# Design review: a minibinder against prokaryotic metallothionein

The binder covers a broad surface of prokaryotic metallothionein, a small metal-binding protein. This surface takes in an exposed strand edge, a helix bearing aromatic and aliphatic side chains, and the neighbouring loops and strands.

Target sequence: MATCDVCGNNYDKSFTLQQGGRSGTFDSFECAIHAFAPRCAHCDCAVIGHGVEGNGQIFCCAHCAGHSGVQGLADRA

Starting binder, 81 residues: GPPLEEWRVEWINEPLVGTLEVSVEDGRVRWTLTVWRRDPETGEEEYLVTVTMEFIDGRLEIVETDKPDLPVEEIVPLHPQ

Structure prediction before any mutation:
């Protein structure tokens, strides 16, 4: 049994997520994704469900991507 | 698009390991999880399944799997317990 870093639940199928020197323990991928979500390269908000990419970066929307010099993208609904 | 970031996944009480990747397709963020079973004696990893997940109406859901007959929800805990 391990305790989820996000919700505090114990679960026998809990797992760790690791990236470089950063790690966390979770009971679900919903919790894991909220904890480790990529951040918009312009506004630093979490990018979880919708986003755009350009120049190897992730953005929350085409507007933020445009502020960082990435052109021609459009938001998806 | 190609994966933007990836994470190593290790289950604590199961002989399972994996890789979680994030990508963007048509404005939708897609989360791809690949899972292997790790032999506890030899450390060898045997491929098990790849699933793709998306948030739909605020909840994480599996939208693709390469093993449709495998009950992936028993391996891949989607929601808080």
């Amino acid at each position: 049994m391990a305790t989820c870093d996000v919700c505090g639940n114990n679960y026998d199928k809990s797992f760790t997520l690791q990236q470089g020197g950063r790690s966390g323990t979770f009971d679900s991928f919903e919790c894991a994704i909220h904890a480790f979500a990529p951040r918009c390269a312009h506004c630093d908000c979490a990018v979880i469900g919708h986003g755009v990419e350009g120049n190897g970066q992730i953005f929350c929307c085409a507007h933020c991507a445009g502020h960082s010099g990435v052109q021609g993208l459009a938001d998806r609904a | 698009g190609p994966p933007l970031e990836e994470w190593r996944v290790e289950w604590i009480n199961e002989p399972l390991v994996g890789t979680l990747e994030v990508s963007v397709e048509d404005g939708r963020v897609r989360w791809t999880l690949t899972v292997w079973r790790r032999d506890p004696e030899t450390g060898e990893e045997e491929y098990l399944v790849t699933v793709t997940m998306e948030f739909i109406d605020g909840r994480l859901e599996i939208v693709e799997t390469d093993k449709p007959d495998l009950p992936v929800e028993e391996i891949v805990p989607l929601h808080p317990q």

All structures and outcomes here come from computation, and none from experiment. Each variant is built on the incumbent, the best design so far, and its substitutions carry forward only if it takes that place. Residues belong to the binder unless marked as the target's.

## Glutamate 5 to lysine, phenylalanine 55 to methionine

Following these substitutions, predicted binding is essentially unaltered. Lys5 loses the hydrogen bond to target Gln19, while Met55 keeps target Glu30 and Ile48 but releases target Ile33 and His34. A new contact between Leu20 and target Phe29 may compensate.

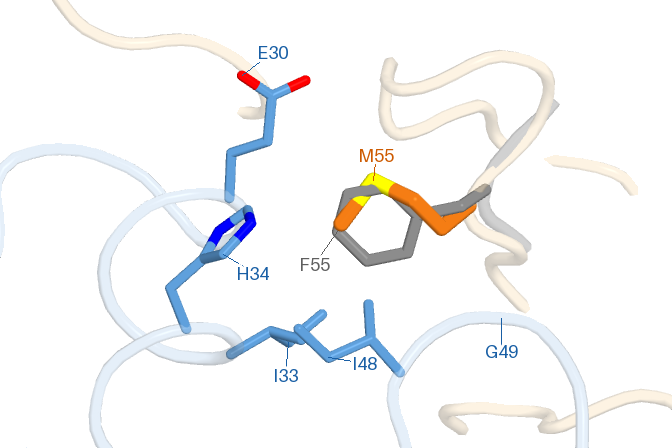
Phenylalanine 55 to methionine, with the old side chain gray, the new one orange, and target residues including Ile33, His34 and Ile48 blue. Throughout, dashed lines are the polar contacts of just the one model drawn; the discussion ignores those that don't recur across predictions.

## Proline 2 to tyrosine, isoleucine 12 to leucine

These loop substitutions weaken predicted binding. Position 2 only grazes the target either way. Leu12 keeps the backbone hydrogen bond with target Ser14 but loses target Phe15, suggesting that isoleucine's branching fits this spot better.

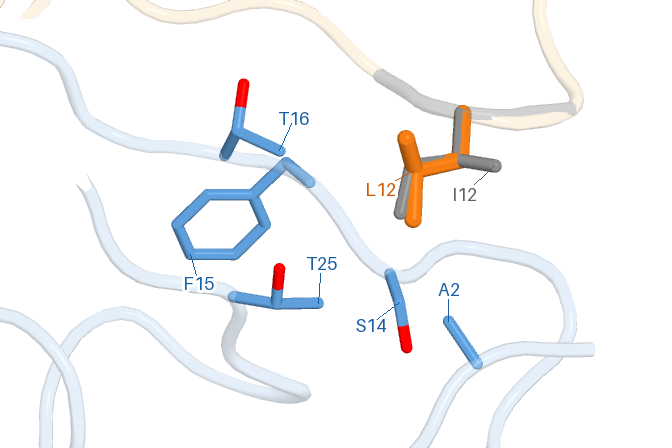
Isoleucine 12 to leucine, beside target Ser14, Phe15 and Thr16.

## Tryptophan 7 to tyrosine, leucine 60 to proline

This variant shows enhanced computed binding and becomes the incumbent. Tyr7 still lies against target Leu17, Gln19 and Phe36, and adds a hydrogen bond to the backbone of that phenylalanine. Pro60 retains only target Glu30, giving up target Phe29 and Ile33. Tyrosine's combination of ring and hydroxyl plausibly explains the gain, though neither substitution is tested alone.

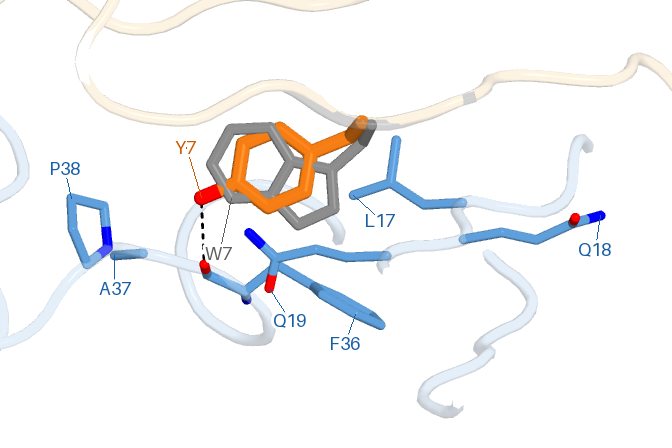
Tryptophan 7 to tyrosine, among target Leu17, Gln19 and Phe36.

## Proline 3 to isoleucine, arginine 8 to glutamate

Modelling places this variant above the incumbent, so both substitutions carry forward. Position 3 makes no lasting contact before or after, and Glu8 keeps the backbone pairing with target Gln18. Pro2 and Val24 newly reach target Glu53, so the benefit may be indirect.

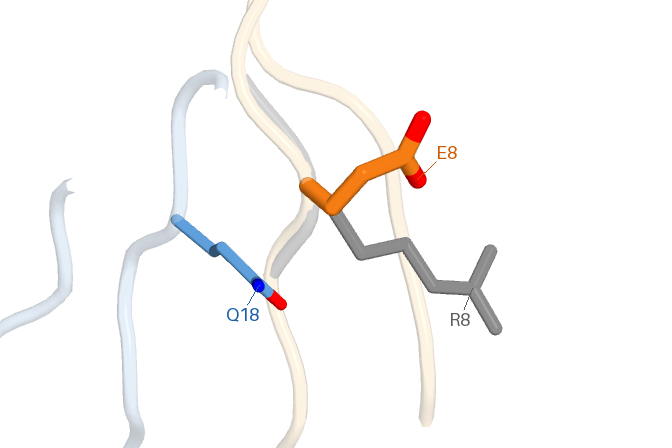
Arginine 8 to glutamate, beside target Gln18.

## Glutamate 5 to aspartate, leucine 33 to valine

After both side chains shorten, expected binding is about the same, and the incumbent stays. Asp5 loses target Pro38 but still hydrogen-bonds to target Gln19, and Val33 still reaches target Phe29. The extra length appears dispensable.

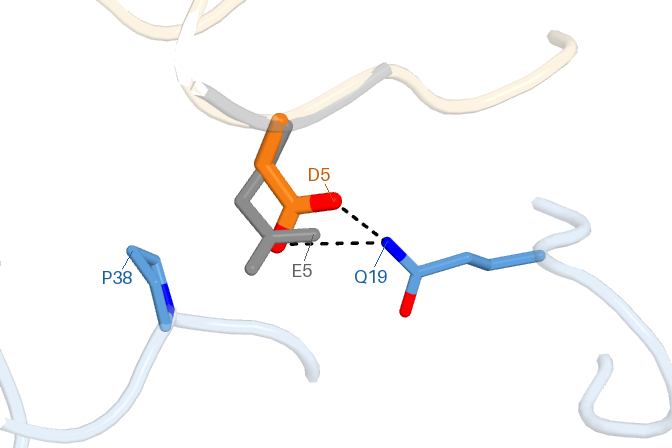
Glutamate 5 to aspartate, near target Gln19 and Pro38.

## Glutamate 5 to aspartate, aspartate 26 to tyrosine

This pair leaves predicted binding much as it is. Asp5 again holds target Gln19. Tyr26 gives up the aspartate's contact with target Arg76, which therefore seems to contribute little.

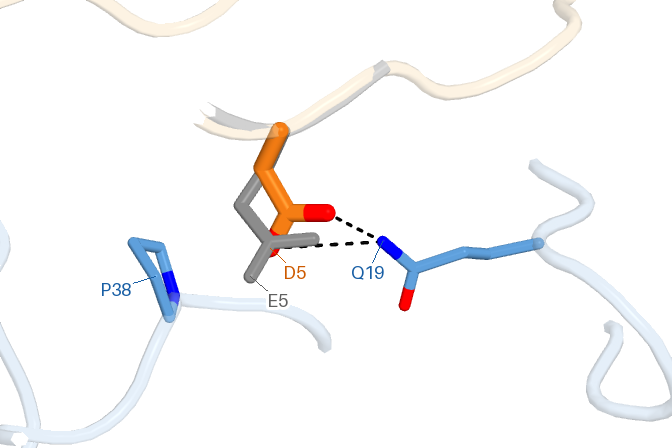
Target Gln19 and Pro38 beside the binder's glutamate 5 to aspartate substitution.

## Glutamate 5 to lysine, methionine 53 to tyrosine

In this variant, modelled binding is diminished. Lys5 loses its bond to target Gln19, but that loss is tolerated in the first variant. Tyr53 stays on target Phe29 while Trp11 and Leu33 lose it, suggesting that the rigid ring disturbs packing that flexible methionine accommodates.

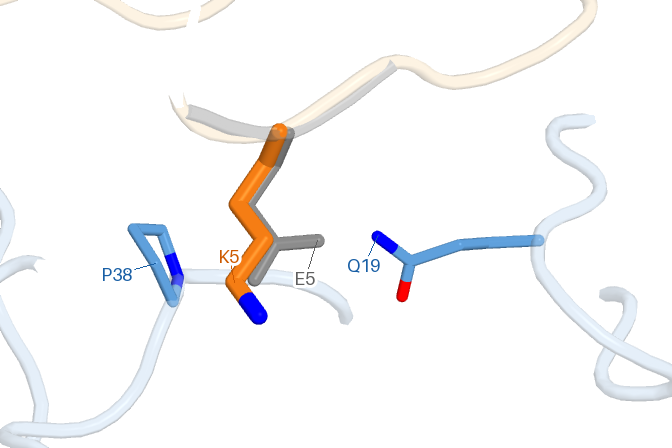
Glutamate 5 to lysine, near target Gln19 and Pro38.

## Glutamate 5 to tryptophan, proline 77 to alanine

The prediction puts this pair below the incumbent. Trp5 rests against target Gln19 and Pro38 without the hydrogen bond. Ala77 keeps its backbone bond with target Phe29 but loses proline's packing against target Tyr11, Phe15, Asp27, Ser28 and Phe29. Emptying that partly aromatic niche is the likelier cost.

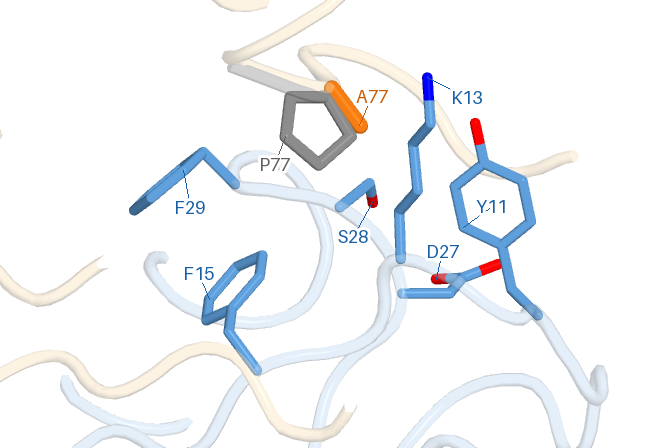
Proline 77 to alanine, among target Tyr11, Phe15 and Phe29.

## Tyrosine 7 to aspartate, phenylalanine 55 to glutamate

Following these substitutions, predicted binding is greatly reduced. Asp7 loses the ring's packing and the bond to target Phe36. Glu55 leaves target Ile33 and merely skims target His34 and Ile48. Carboxylates are costly to strip of water and probably suit neither of these largely nonpolar patches, though their shares of the loss cannot be separated.

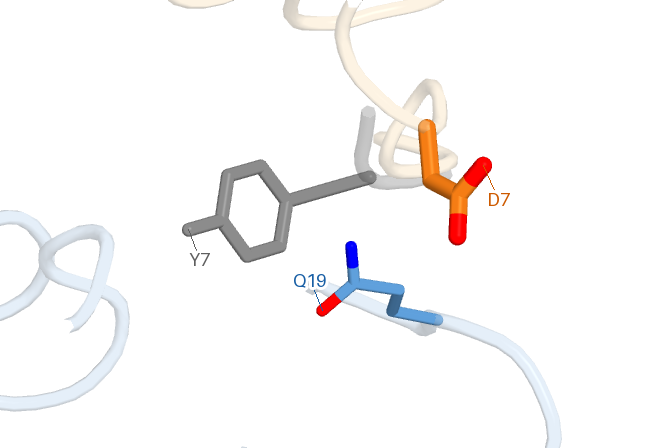
Tyrosine 7 to aspartate near target Gln19, with the old binder laid onto the new pose.

## Tryptophan 31 to methionine, histidine 79 to glutamine

Replacing these rings weakens computed binding. Trp31 spans target Ile33, Pro38 and Ile48 and hydrogen-bonds to the last one's backbone, whereas Met31 keeps only target Ile33. Gln79 loses the hydrogen bond to target Glu30. Either loss could matter.

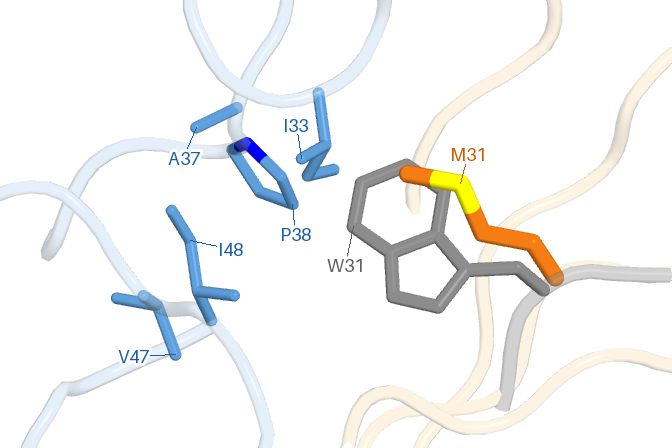
Tryptophan 31 to methionine, among target Ile33, Pro38 and Ile48.

## Phenylalanine 55 to leucine, leucine 78 to methionine

This variant has diminished predicted binding. Met78 preserves the backbone bond with target Glu30. Leu55 loses target His34, but so does the tolerated Met55. The cost may lie nearby, where Trp31 stops packing against target Ile48 and Pro77 leaves target Tyr11.

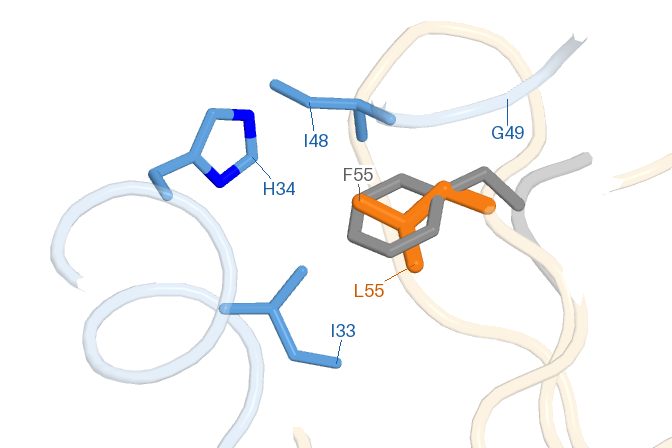
Phenylalanine 55 to leucine, beside target Ile33, His34 and Ile48.

## Glutamate 5 to aspartate, glutamate 8 to proline

Modelling places this variant far below the incumbent. Neither position keeps a stable contact, and the backbone pairing with target Gln18 disappears. Since Asp5 is tolerated elsewhere, proline is the probable cause: it lacks the amide hydrogen used in strand pairing and restricts the backbone's shape.

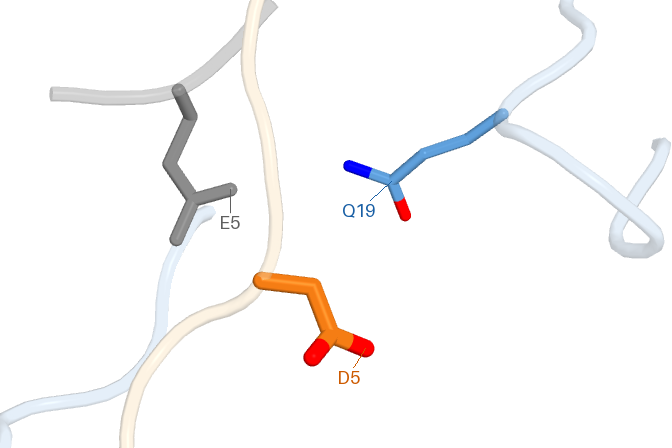
Glutamate 5 to aspartate near target Gln19, with the old binder superposed on the new pose.

## Arginine 28 to glutamine, proline 80 to aspartate

With these substitutions, expected binding is reduced. Gln28 gains a hydrogen bond to the backbone of target Gly49, but Asp80 brings negative charge close to target Asp27. Repulsion may unsettle the tail, where His79 and Gln81 lose their bonds to target Glu30 and Asp27, respectively.

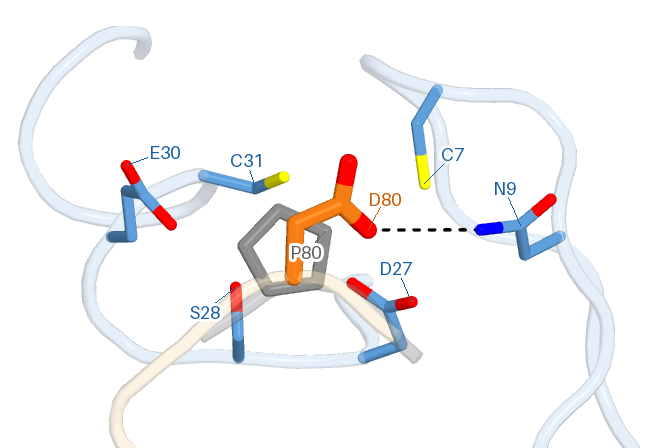
Proline 80 to aspartate, near target Asp27, Glu30 and Cys31.

## Valine 76 to isoleucine, glutamine 81 to tryptophan

Enlarging these tail residues weakens modelled binding. Ile76 keeps target Phe29, and Trp81 adds a backbone bond to target Asn9. However, Pro77 loses target Tyr11 and His79 its bond to target Glu30, so the bulk may displace the tail.

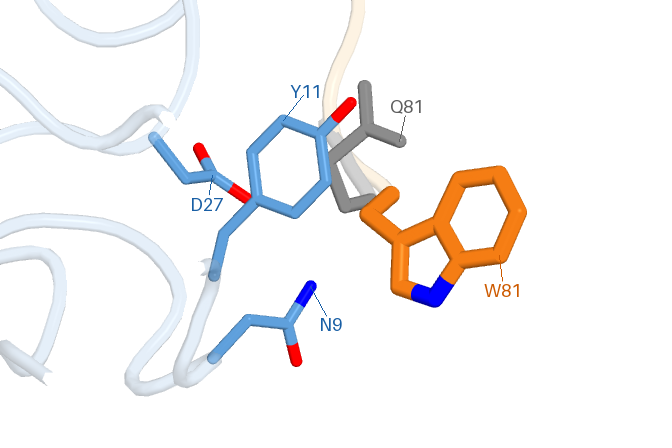
Glutamine 81 to tryptophan, beside target Asn9, Tyr11 and Asp27.

## Glutamate 5 to glutamine, aspartate 26 to proline

For this variant, computed binding is diminished. Gln5 preserves glutamate's contacts. Pro26 loses target Arg76, as the tolerated Tyr26 does, but here Gly27 also loses its backbone bond with target Gly51, and Trp31 its packing against target Ile48. Proline may distort the turn.

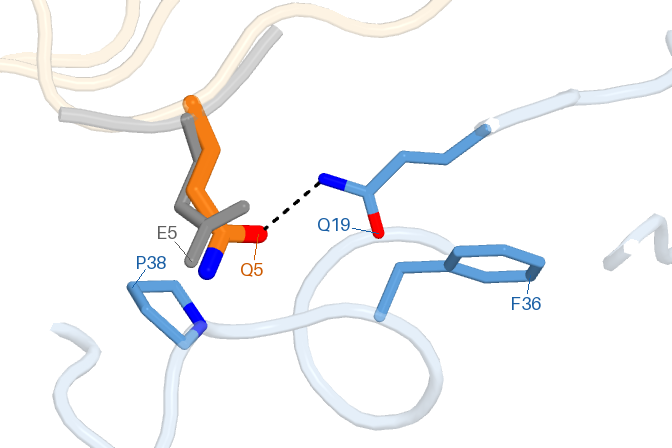
Glutamate 5 to glutamine, near target Gln19, Phe36 and Pro38.

## Leucine 20 to tryptophan, glycine 27 to tyrosine

The prediction ranks this pair below the incumbent. Trp20 adds target Leu17, Ala32 and Ile33, and Tyr27 adds target Val52 and Leu73. Meanwhile Trp31 loses both its packing and its hydrogen bond with target Ile48. The new bulk apparently displaces contacts worth more than those it makes.

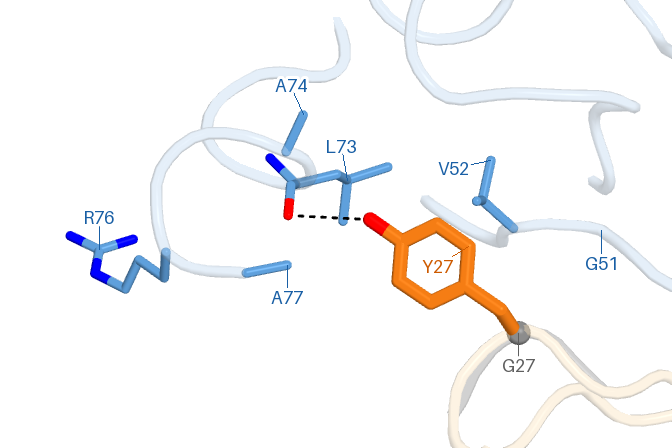
Glycine 27 to tyrosine, beside target Gly51, Val52 and Leu73.

## Leucine 4 to valine, glutamate 8 to tryptophan

Following these substitutions, predicted binding is about unchanged, and neither is kept. Val4 retains target Glu53 and Ile58. Trp8 leans on target Gln18 and preserves the strand pairing, consistent with position 8 acting mainly through its backbone.

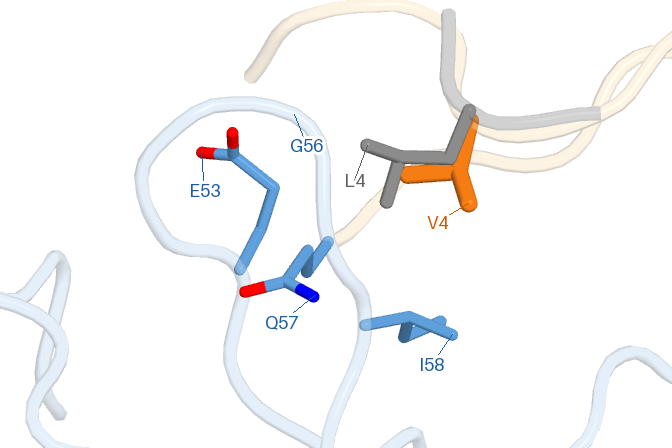
Leucine 4 to valine, near target Glu53, Gly56 and Ile58.

## Leucine 4 to lysine, isoleucine 12 to methionine

This pair weakens expected binding. Lys4 abandons target Glu53, Gly56 and Ile58, while Met12 keeps target Ser14 but loses target Phe15 and Thr16. Both sites seem to prefer branched nonpolar side chains, although either substitution could account for the decline.

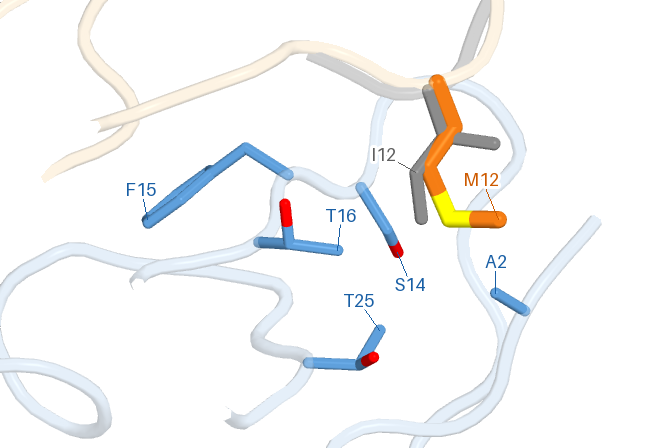
Isoleucine 12 to methionine, beside target Ser14, Phe15 and Thr16.

## The final design

The best design combines tryptophan 7 to tyrosine, leucine 60 to proline, proline 3 to isoleucine and arginine 8 to glutamate. Its predicted binding is far better than the starting binder's, and its interface is modelled with confidence.

Final sequence: GPILEEYEVEWINEPLVGTLEVSVEDGRVRWTLTVWRRDPETGEEEYLVTVTMEFIDGRPEIVETDKPDLPVEEIVPLHPQ

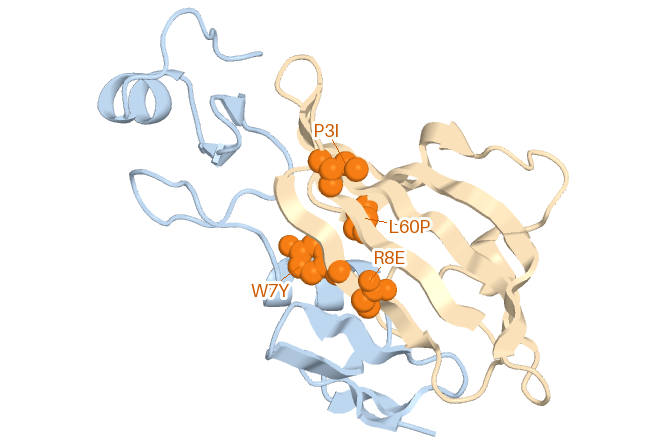
The final complex, with the target pale blue, the binder pale orange and side chains that differ from the start as orange spheres.

## What this target wants

The predictions favor an unbroken backbone pairing of binder positions 8, 10 and 12 with target Gln18, Thr16 and Ser14. Around it, they favor leucine or valine at 4, tyrosine at 7 and isoleucine at 12. Toward the target's helix and Ile48, they favor tryptophan at 31, methionine at 53, and phenylalanine or methionine at 55. In the tail, they favor Pro77 seated against target Tyr11, Phe15 and Phe29, with His79 bonded to target Glu30.

Positions 5, 8, 26 and 33 appear to allow some variation. The predictions disfavor proline at 8 or 26, acidic residues at 7, 55 or 80, lysine at 4, and added bulk that shifts Trp31 or Pro77. Because every variant pairs two substitutions, these single-position preferences remain inferences.